The target was a bacterial PIN domain-containing protein.

Target sequence: MRDKVFLDTNVIVYLFDKSEDKKHKTAKELFNKCVLERELFISAQVINEFVVIASQKIKNPLSLEEIKKRIAFLSDAAIVVNISLATCNSAINLKSQHKISYWDALIAASALENKCAVLYTEDLHNGLVINDKLSVSNPFL

Starting nanobody, numbered sequentially along the chain: QVQLQESGGGLVQAGGSLRLSCAASGSVKKITFAGWYRQAPGKQREFVAISMGDIIWYAGSVKGRFTISRDNAKNTVYLQMNSLEPEDTAVYYCNVAQNRRHYWGQGTQVTVSA

Here is the predicted structure of the unmutated complex.
Amino acid sequence: MRDKVFLDTNVIVYLFDKSEDKKHKTAKELFNKCVLERELFISAQVINEFVVIASQKIKNPLSLEEIKKRIAFLSDAAIVVNISLATCNSAINLKSQHKISYWDALIAASALENKCAVLYTEDLHNGLVINDKLSVSNPFL
Amino acid sequence: QVQLQESGGGLVQAGGSLRLSCAASGSVKKITFAGWYRQAPGKQREFVAISMGDIIWYAGSVKGRFTISRDNAKNTVYLQMNSLEPEDTAVYYCNVAQNRRHYWGQGTQVTVSA
Repeated sequence: MRDKVFLDTNVIVYLFDKSEDKKHKTAKELFNKCVLERELFISAQVINEFVVIASQKIKNPLSLEEIKKRIAFLSDAAIVVNISLATCNSAINLKSQHKISYWDALIAASALENKCAVLYTEDLHNGLVINDKLSVSNPFL
Repeated sequence: QVQLQESGGGLVQAGGSLRLSCAASGSVKKITFAGWYRQAPGKQREFVAISMGDIIWYAGSVKGRFTISRDNAKNTVYLQMNSLEPEDTAVYYCNVAQNRRHYWGQGTQVTVSA
């Protein structure tokens, strides 16, 4: 049984943002390793955040048509999970317990709900273990 | 379910060329995510090339020498390998993703002699 891993939005953005050369390379290497060795998860939150960041905030913004193509590829390569009220309630509890932003807590809640062993993200403390089940790893260190 | 079958491997001298094919059968929809990986003796399987529609990634060691392509009418993925080096000797594996699942072929041996 392959471990389940969850990719946060910043990893997905770096996959498609060539202007951050080192992080782009690192994100590609991580993605390709996960394809080979893992079961890969992202959530609707990741997709929504990707749309906003990639269309507006990165140095060389993508067109909406280009973004739609990237989402199609991600949906074939990874499991894109929904966010429910239960997910949001779990995020509120995690935010209280771990003193993290709600949005980071929602990512973590999605990963836990889907039984992921690892959350890859730039935004949380590398090495944090949530609920003794989810290890946070920053691949850009 | 999708079944992948690689072909086109073999023995070739350094500087030579080979074209690998990966035929997909079963419940195949239009191939939009496809890749090639390889495993050299005593090493871990590594990324060679990925095609995601118009986006193509190559490993640095093969960039400029290898070309991935697809023929969706034949449900086939190709890897054109030019200027082959002994270091390219490996078993090459095809990967296709659809419906949140990755499918893998059994591999085809490529051997590059000096």

All structures and binding effects here were computed, not measured.

The Ala97Leu mutant was predicted to bind less strongly than the starting nanobody, the first incumbent. In CDR3, alanine had rested against target Ala77, and the longer leucine reached target Asp76 as well. However, binder Phe33 lost target Ala77, binder Trp57 lost target Phe31, and binder His102 gave up its hydrogen bond to the target backbone. In this pose, the extra bulk seemed to unsettle other contacts.

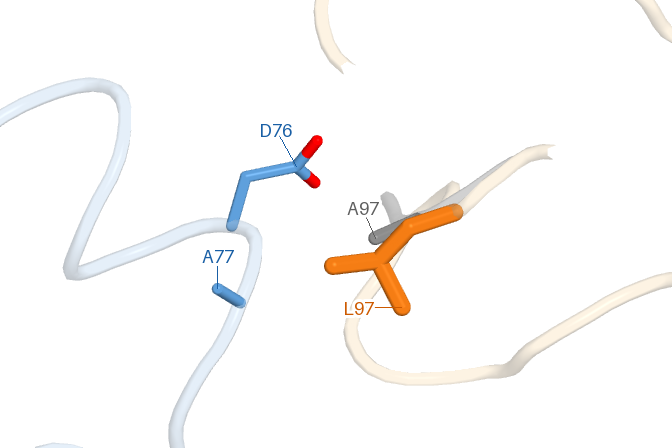
Ala97Leu is shown with the old side chain in gray, the new one in orange, and target Asp76 and Ala77 in blue. These views use one predicted model apiece and draw its polar contacts as dashes; only those that persist from model to model count as bonds in the text.

Benchmarked against the incumbent, Ala97Asn ranked lower for predicted binding. Asparagine only grazed target Asp76 and Ala77, and both Phe33 and His102 of the binder lost their hold on that alanine. A polar amide was plausibly a poor partner for a methyl group, since it would shed water without gaining a hydrogen bond in return.

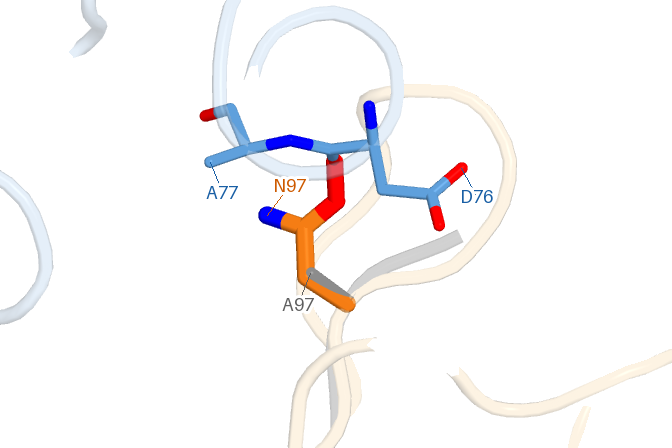
Ala97Asn is shown beside target Asp76 and Ala77.

With Ala97Val and Gln98Asp applied together, contact with the target was expected to weaken greatly. Before the change, binder Ala97 touched target Ala77 and binder Gln98 skimmed target Asp76. The mutant could not be placed reliably on the target, so there were no new contacts to interpret. Repulsion between the new aspartate and target Asp76 was conceivable, but neither replacement could be singled out.

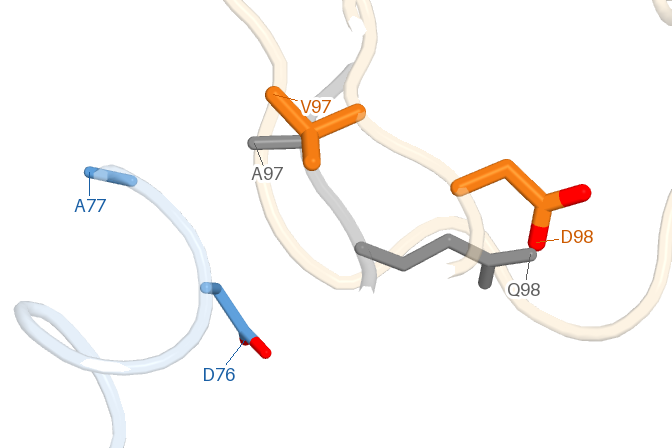
Ala97Val and Gln98Asp are shown with target Asp76 and Ala77.

Trp57Ile in CDR2 came with Arg101Tyr in CDR3, and the predicted consequence for complex formation was a loss. The broad tryptophan ring had covered target Leu15, Phe16, Lys28 and Phe31, whereas isoleucine reached only Lys28. Binder position 101 merely brushed target Asp76 with either side chain. Reduced hydrophobic coverage looked the likelier cause, although the replacements were not tested separately.

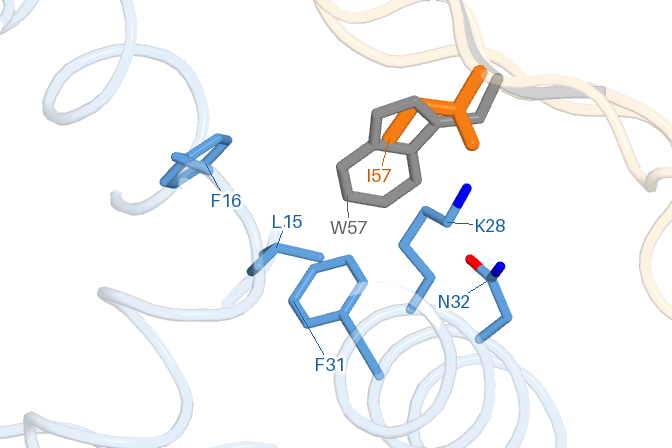
Trp57Ile is shown among target Leu15, Phe16, Lys28, Phe31 and Asn32.

Following Ala34Ser, the modelled complex showed essentially unchanged binding. This CDR1 position made no lasting contact with the target as either alanine or serine, so the added hydroxyl apparently had nothing to engage. The starting nanobody remained the incumbent.

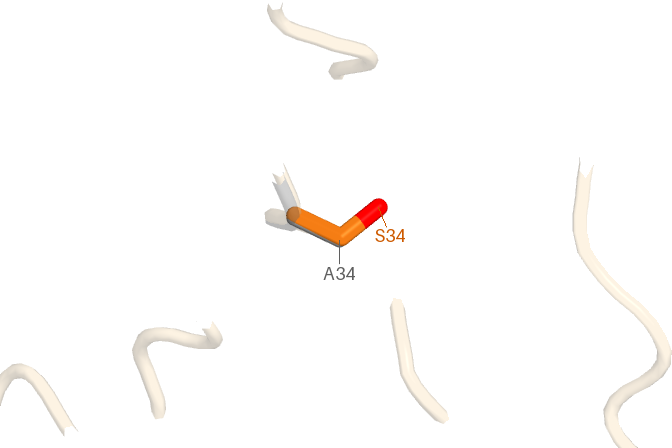
Ala34Ser is shown with no target residue near enough to draw.

The Ala97Tyr mutant was expected to bind less strongly than the incumbent. The ring kept alanine's contact with target Ala77 and added Val35, while binder Arg100 gained hydrogen bonds to the target backbone at Ser75 and Ala78. Against that, binder Thr32 lost its hydrogen bond to target Asp76, and framework residues Arg45 and Phe47 came away from target Leu36 and Asn32, respectively. Accommodating the ring may have cost more than it returned.

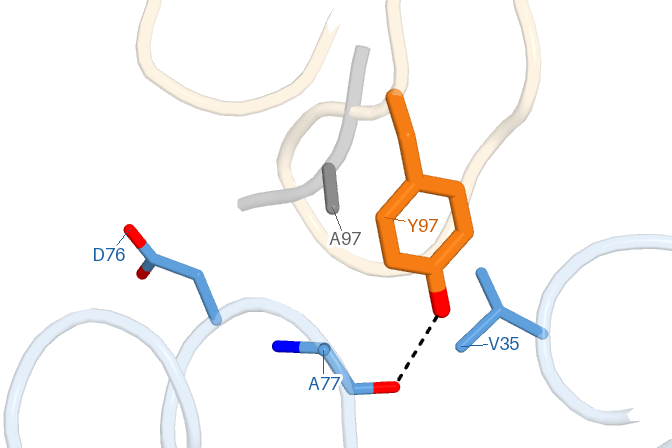
Ala97Tyr is shown with target Val35, Asp76 and Ala77.

Compared with the incumbent, the CDR1 pair Thr32Arg and Phe33Asn ranked lower for predicted binding. Threonine had touched target Phe73 and hydrogen-bonded to Asp76, while phenylalanine lay against target Phe31 and Ala77. Arginine now formed a salt bridge with target Asp76, and asparagine hydrogen-bonded to the same residue and touched Phe73. Binder Ile55 and Trp57 also lost target Phe16 and Phe31, respectively, suggesting that the polar links did not repay the lost hydrophobic contact.

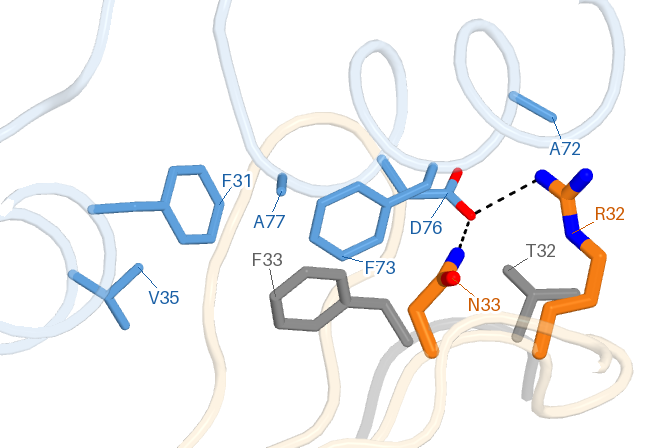
Thr32Arg and Phe33Asn are shown near target Phe31, Phe73, Asp76 and Ala77.

When Phe33Met in CDR1 and Gly53Leu in CDR2 were applied, binding was predicted to strengthen. Flexible methionine kept target Phe31 and exchanged Ala77 for Asn32, Val35 and Phe73. Leucine settled against target Arg70 and Phe73, where glycine had scarcely reached the latter.

The nanobody also shifted, bringing its Met52 onto target Leu15 and Phe31 and its Ile50 onto target Asn32, at the expense of the binder's Thr32 hydrogen bond and its Arg45 and Phe47 contacts. Fuller coverage of the target's aromatic rings plausibly explained the gain, though the credit belonged to the pair. This mutant became the incumbent.

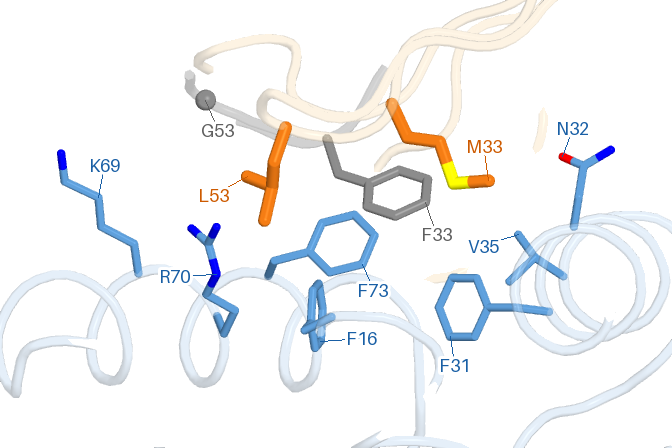
Phe33Met and Gly53Leu are shown with target Phe31, Asn32, Val35, Arg70 and Phe73.

Ala97Leu was tried on this background, and its computed effect on complex formation was a large gain. In the shifted pose, alanine had only skirted target Asp76. Leucine reached target Ala77, and binder Met52 and Leu53 both picked up target Phe16. The same replacement had been unfavorable in the starting nanobody, so the shift had presumably opened a gap that a longer side chain could fill. Leu97 joined Met33 and Leu53 in the incumbent.

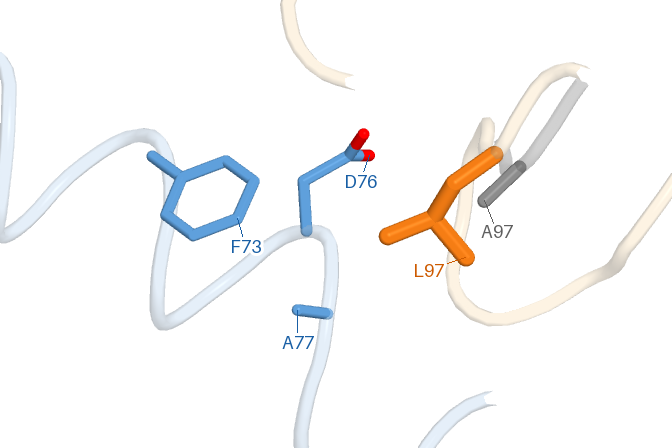
Ala97Leu is shown beside target Phe73, Asp76 and Ala77.

After Met52Ile in CDR2, predicted binding stayed about the same. Methionine had spanned target Leu15, Phe16, Phe31 and Phe73, while the shorter, branched isoleucine held only the last two. Other contacts were traded too, and new ones from binder Ile55 to target Lys28 and binder Leu97 to target Val35 may have offset the losses. The incumbent kept Met52.

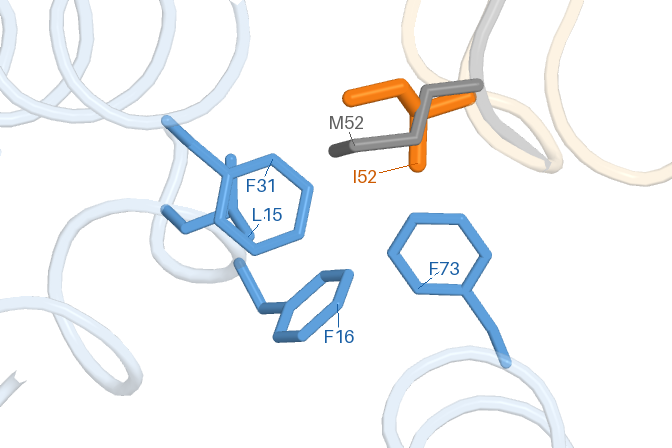
Met52Ile is shown among target Leu15, Phe16, Phe31 and Phe73.

The Ile55Pro mutant was predicted to bind far less strongly than the incumbent. Isoleucine had leaned on target Phe16 and His24, but proline made no persistent contact. Binder Lys29 lost its salt bridge to target Asp76, and binder Met33 lost target Phe31 and Asn32, although binder Thr32 gained contacts. Proline restricts the backbone, so it may have distorted CDR2 besides removing a useful hydrophobic contact.

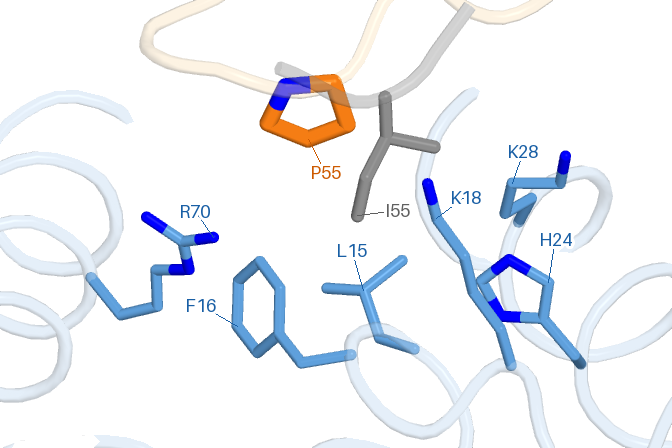
Ile55Pro is shown with nearby target residues, including Phe16, His24 and Lys28.

Set against the incumbent, Lys30Ile ranked about equally for predicted binding. Neither side chain at this CDR1 position engaged the target consistently, which likely explained why exchanging a charge for a hydrophobic group mattered so little. The replacement was not carried forward.

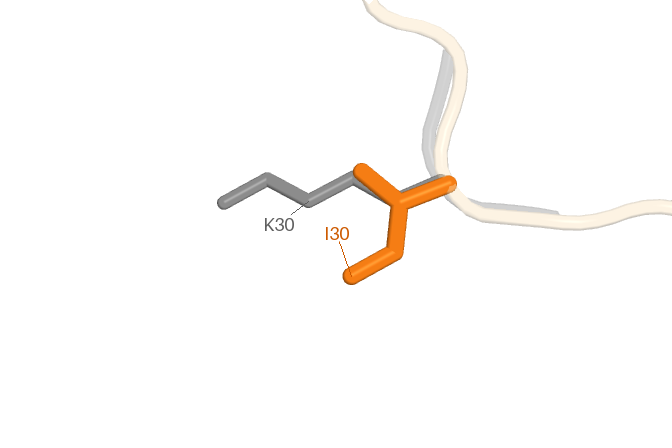
Lys30Ile is shown without target residues, as none lay close enough to draw.

With Met52Gln and Trp57Tyr both applied in CDR2, the hold on the target was expected to weaken sharply. Glutamine retained target Phe31 and Phe73 but lost Leu15 and Phe16. Tyrosine preserved tryptophan's contact with target Lys28 and added a hydrogen bond to Asn32. Isoleucine at binder position 52 had shed the same contacts without a clear penalty, so their loss alone was no explanation. An amide among aromatic rings, the smaller ring at position 57, or both could have been responsible.

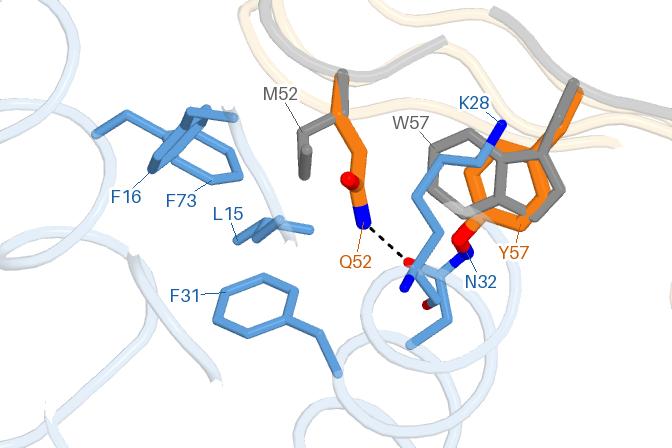
Met52Gln and Trp57Tyr are shown with target Leu15, Phe16, Lys28, Phe31, Asn32 and Phe73.

For Ile50Gly in CDR2, the predicted consequence was a large loss of binding. Isoleucine had sat against target Asn32, and glycine offered no stable contact. Despite some gains elsewhere, binder Met52 lost target Phe16, and target Asp76 lost both its salt bridge to binder Lys29 and its hydrogen bond to the backbone of binder Asn99. The isoleucine may therefore have helped brace the wider interface.

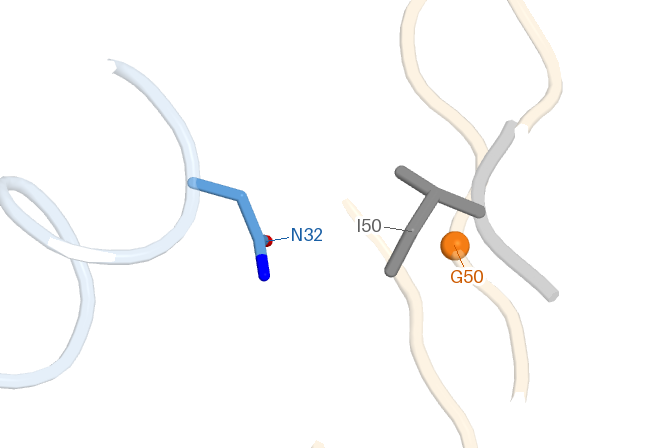
Ile50Gly is shown next to target Asn32.

Following Leu53Lys, the modelled complex showed severely impaired binding. Leucine had nestled among target Phe16, Arg70 and Phe73, whereas lysine left them to form a salt bridge with target Asp76. Binder Lys29 lost its own bridge to that aspartate, and binder Met33 lost target Phe31 and Asn32. Even with another new bridge, from binder Asp54 to target Lys69, charge pairing seemed a poor substitute for leucine's hydrophobic fit.

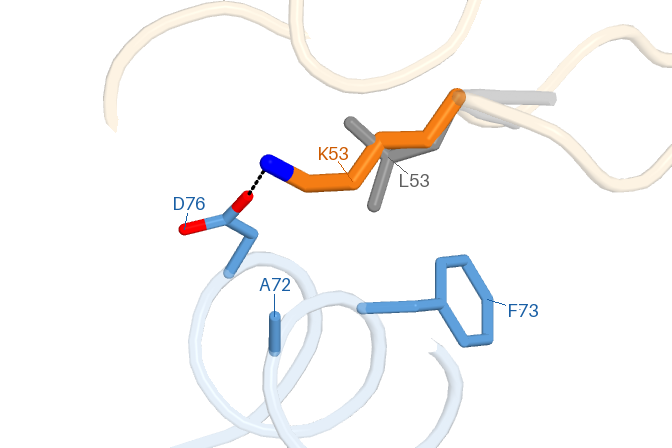
Leu53Lys is shown with target Ala72, Phe73 and Asp76, with the old binder superimposed on the new pose.

The Ile50Phe mutant was computed to bind much less strongly than the incumbent. Phenylalanine touched target Asn32 just as isoleucine had, while binder Ile55 gained target Lys28 and binder Trp57 gained target Lys25 and Glu29. These contacts did not explain the result. Taken with the glycine mutant, it suggested that the position needed something close to isoleucine in size and shape.

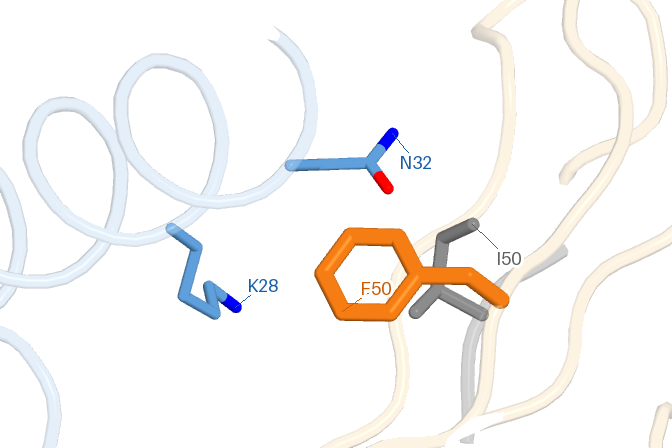
Ile50Phe is shown beside target Lys28 and Asn32.

Benchmarked against the incumbent, His102Val in CDR3 ranked higher for predicted binding. Histidine had contacted target Val35 and Leu36 and hydrogen-bonded to the Val35 backbone. Valine kept both contacts without the bond. Binder Leu97 took over from binder Met33 on target Val35, and binder Thr32 regained target Phe73. A compact nonpolar side chain plausibly suited these aliphatic partners better than a polar ring, and the replacement was kept.

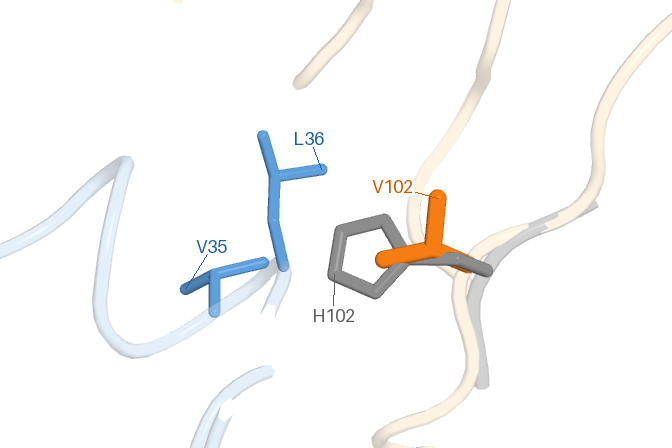
His102Val is shown against target Val35 and Leu36.

The best design overall carried Phe33Met, Gly53Leu, Ala97Leu and His102Val. It was predicted to bind far better than the starting nanobody, and its interface was modelled with confidence.

Final sequence: QVQLQESGGGLVQAGGSLRLSCAASGSVKKITMAGWYRQAPGKQREFVAISMLDIIWYAGSVKGRFTISRDNAKNTVYLQMNSLEPEDTAVYYCNVLQNRRVYWGQGTQVTVSA

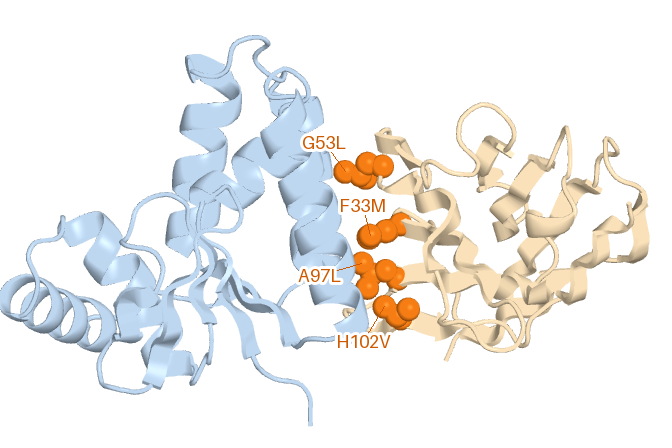
The whole final complex is shown with the target in pale blue, the binder in pale orange, and the replaced side chains as orange spheres.

Above all, the predictions favored hydrophobic coverage of target Leu15, Phe16, Phe31 and Phe73. Binder Met33, Met52, Leu53 and Ile55 supplied it with flexible or branched nonpolar side chains, and isoleucine was tolerated at 52. Beside them, the models preferred the medium-sized binder Ile50 against target Asn32. Binder Trp57 lay along target Lys28 and seemed worth keeping, though it was only ever replaced alongside another residue.

On target Val35, Leu36 and Ala77, the predictions favored the aliphatic binder residues Leu97 and Val102, supported by framework Tyr37 and Trp104. Leucine at 97 helped only once Met33 and Leu53 were present. Polar links completed the interface: binder Lys29 and Asp54 formed salt bridges with target Asp76 and Arg70, respectively, and the binder backbone at Asn99 and Arg100 hydrogen-bonded to target Asp76.

On the binder, the predictions argued against lysine at 53, proline at 55, and glycine or phenylalanine at 50, as well as the paired replacements that put amides at 33 or 52. They generally favored a well-fitted nonpolar side chain over a new hydrogen bond or salt bridge gained at the expense of hydrophobic contact.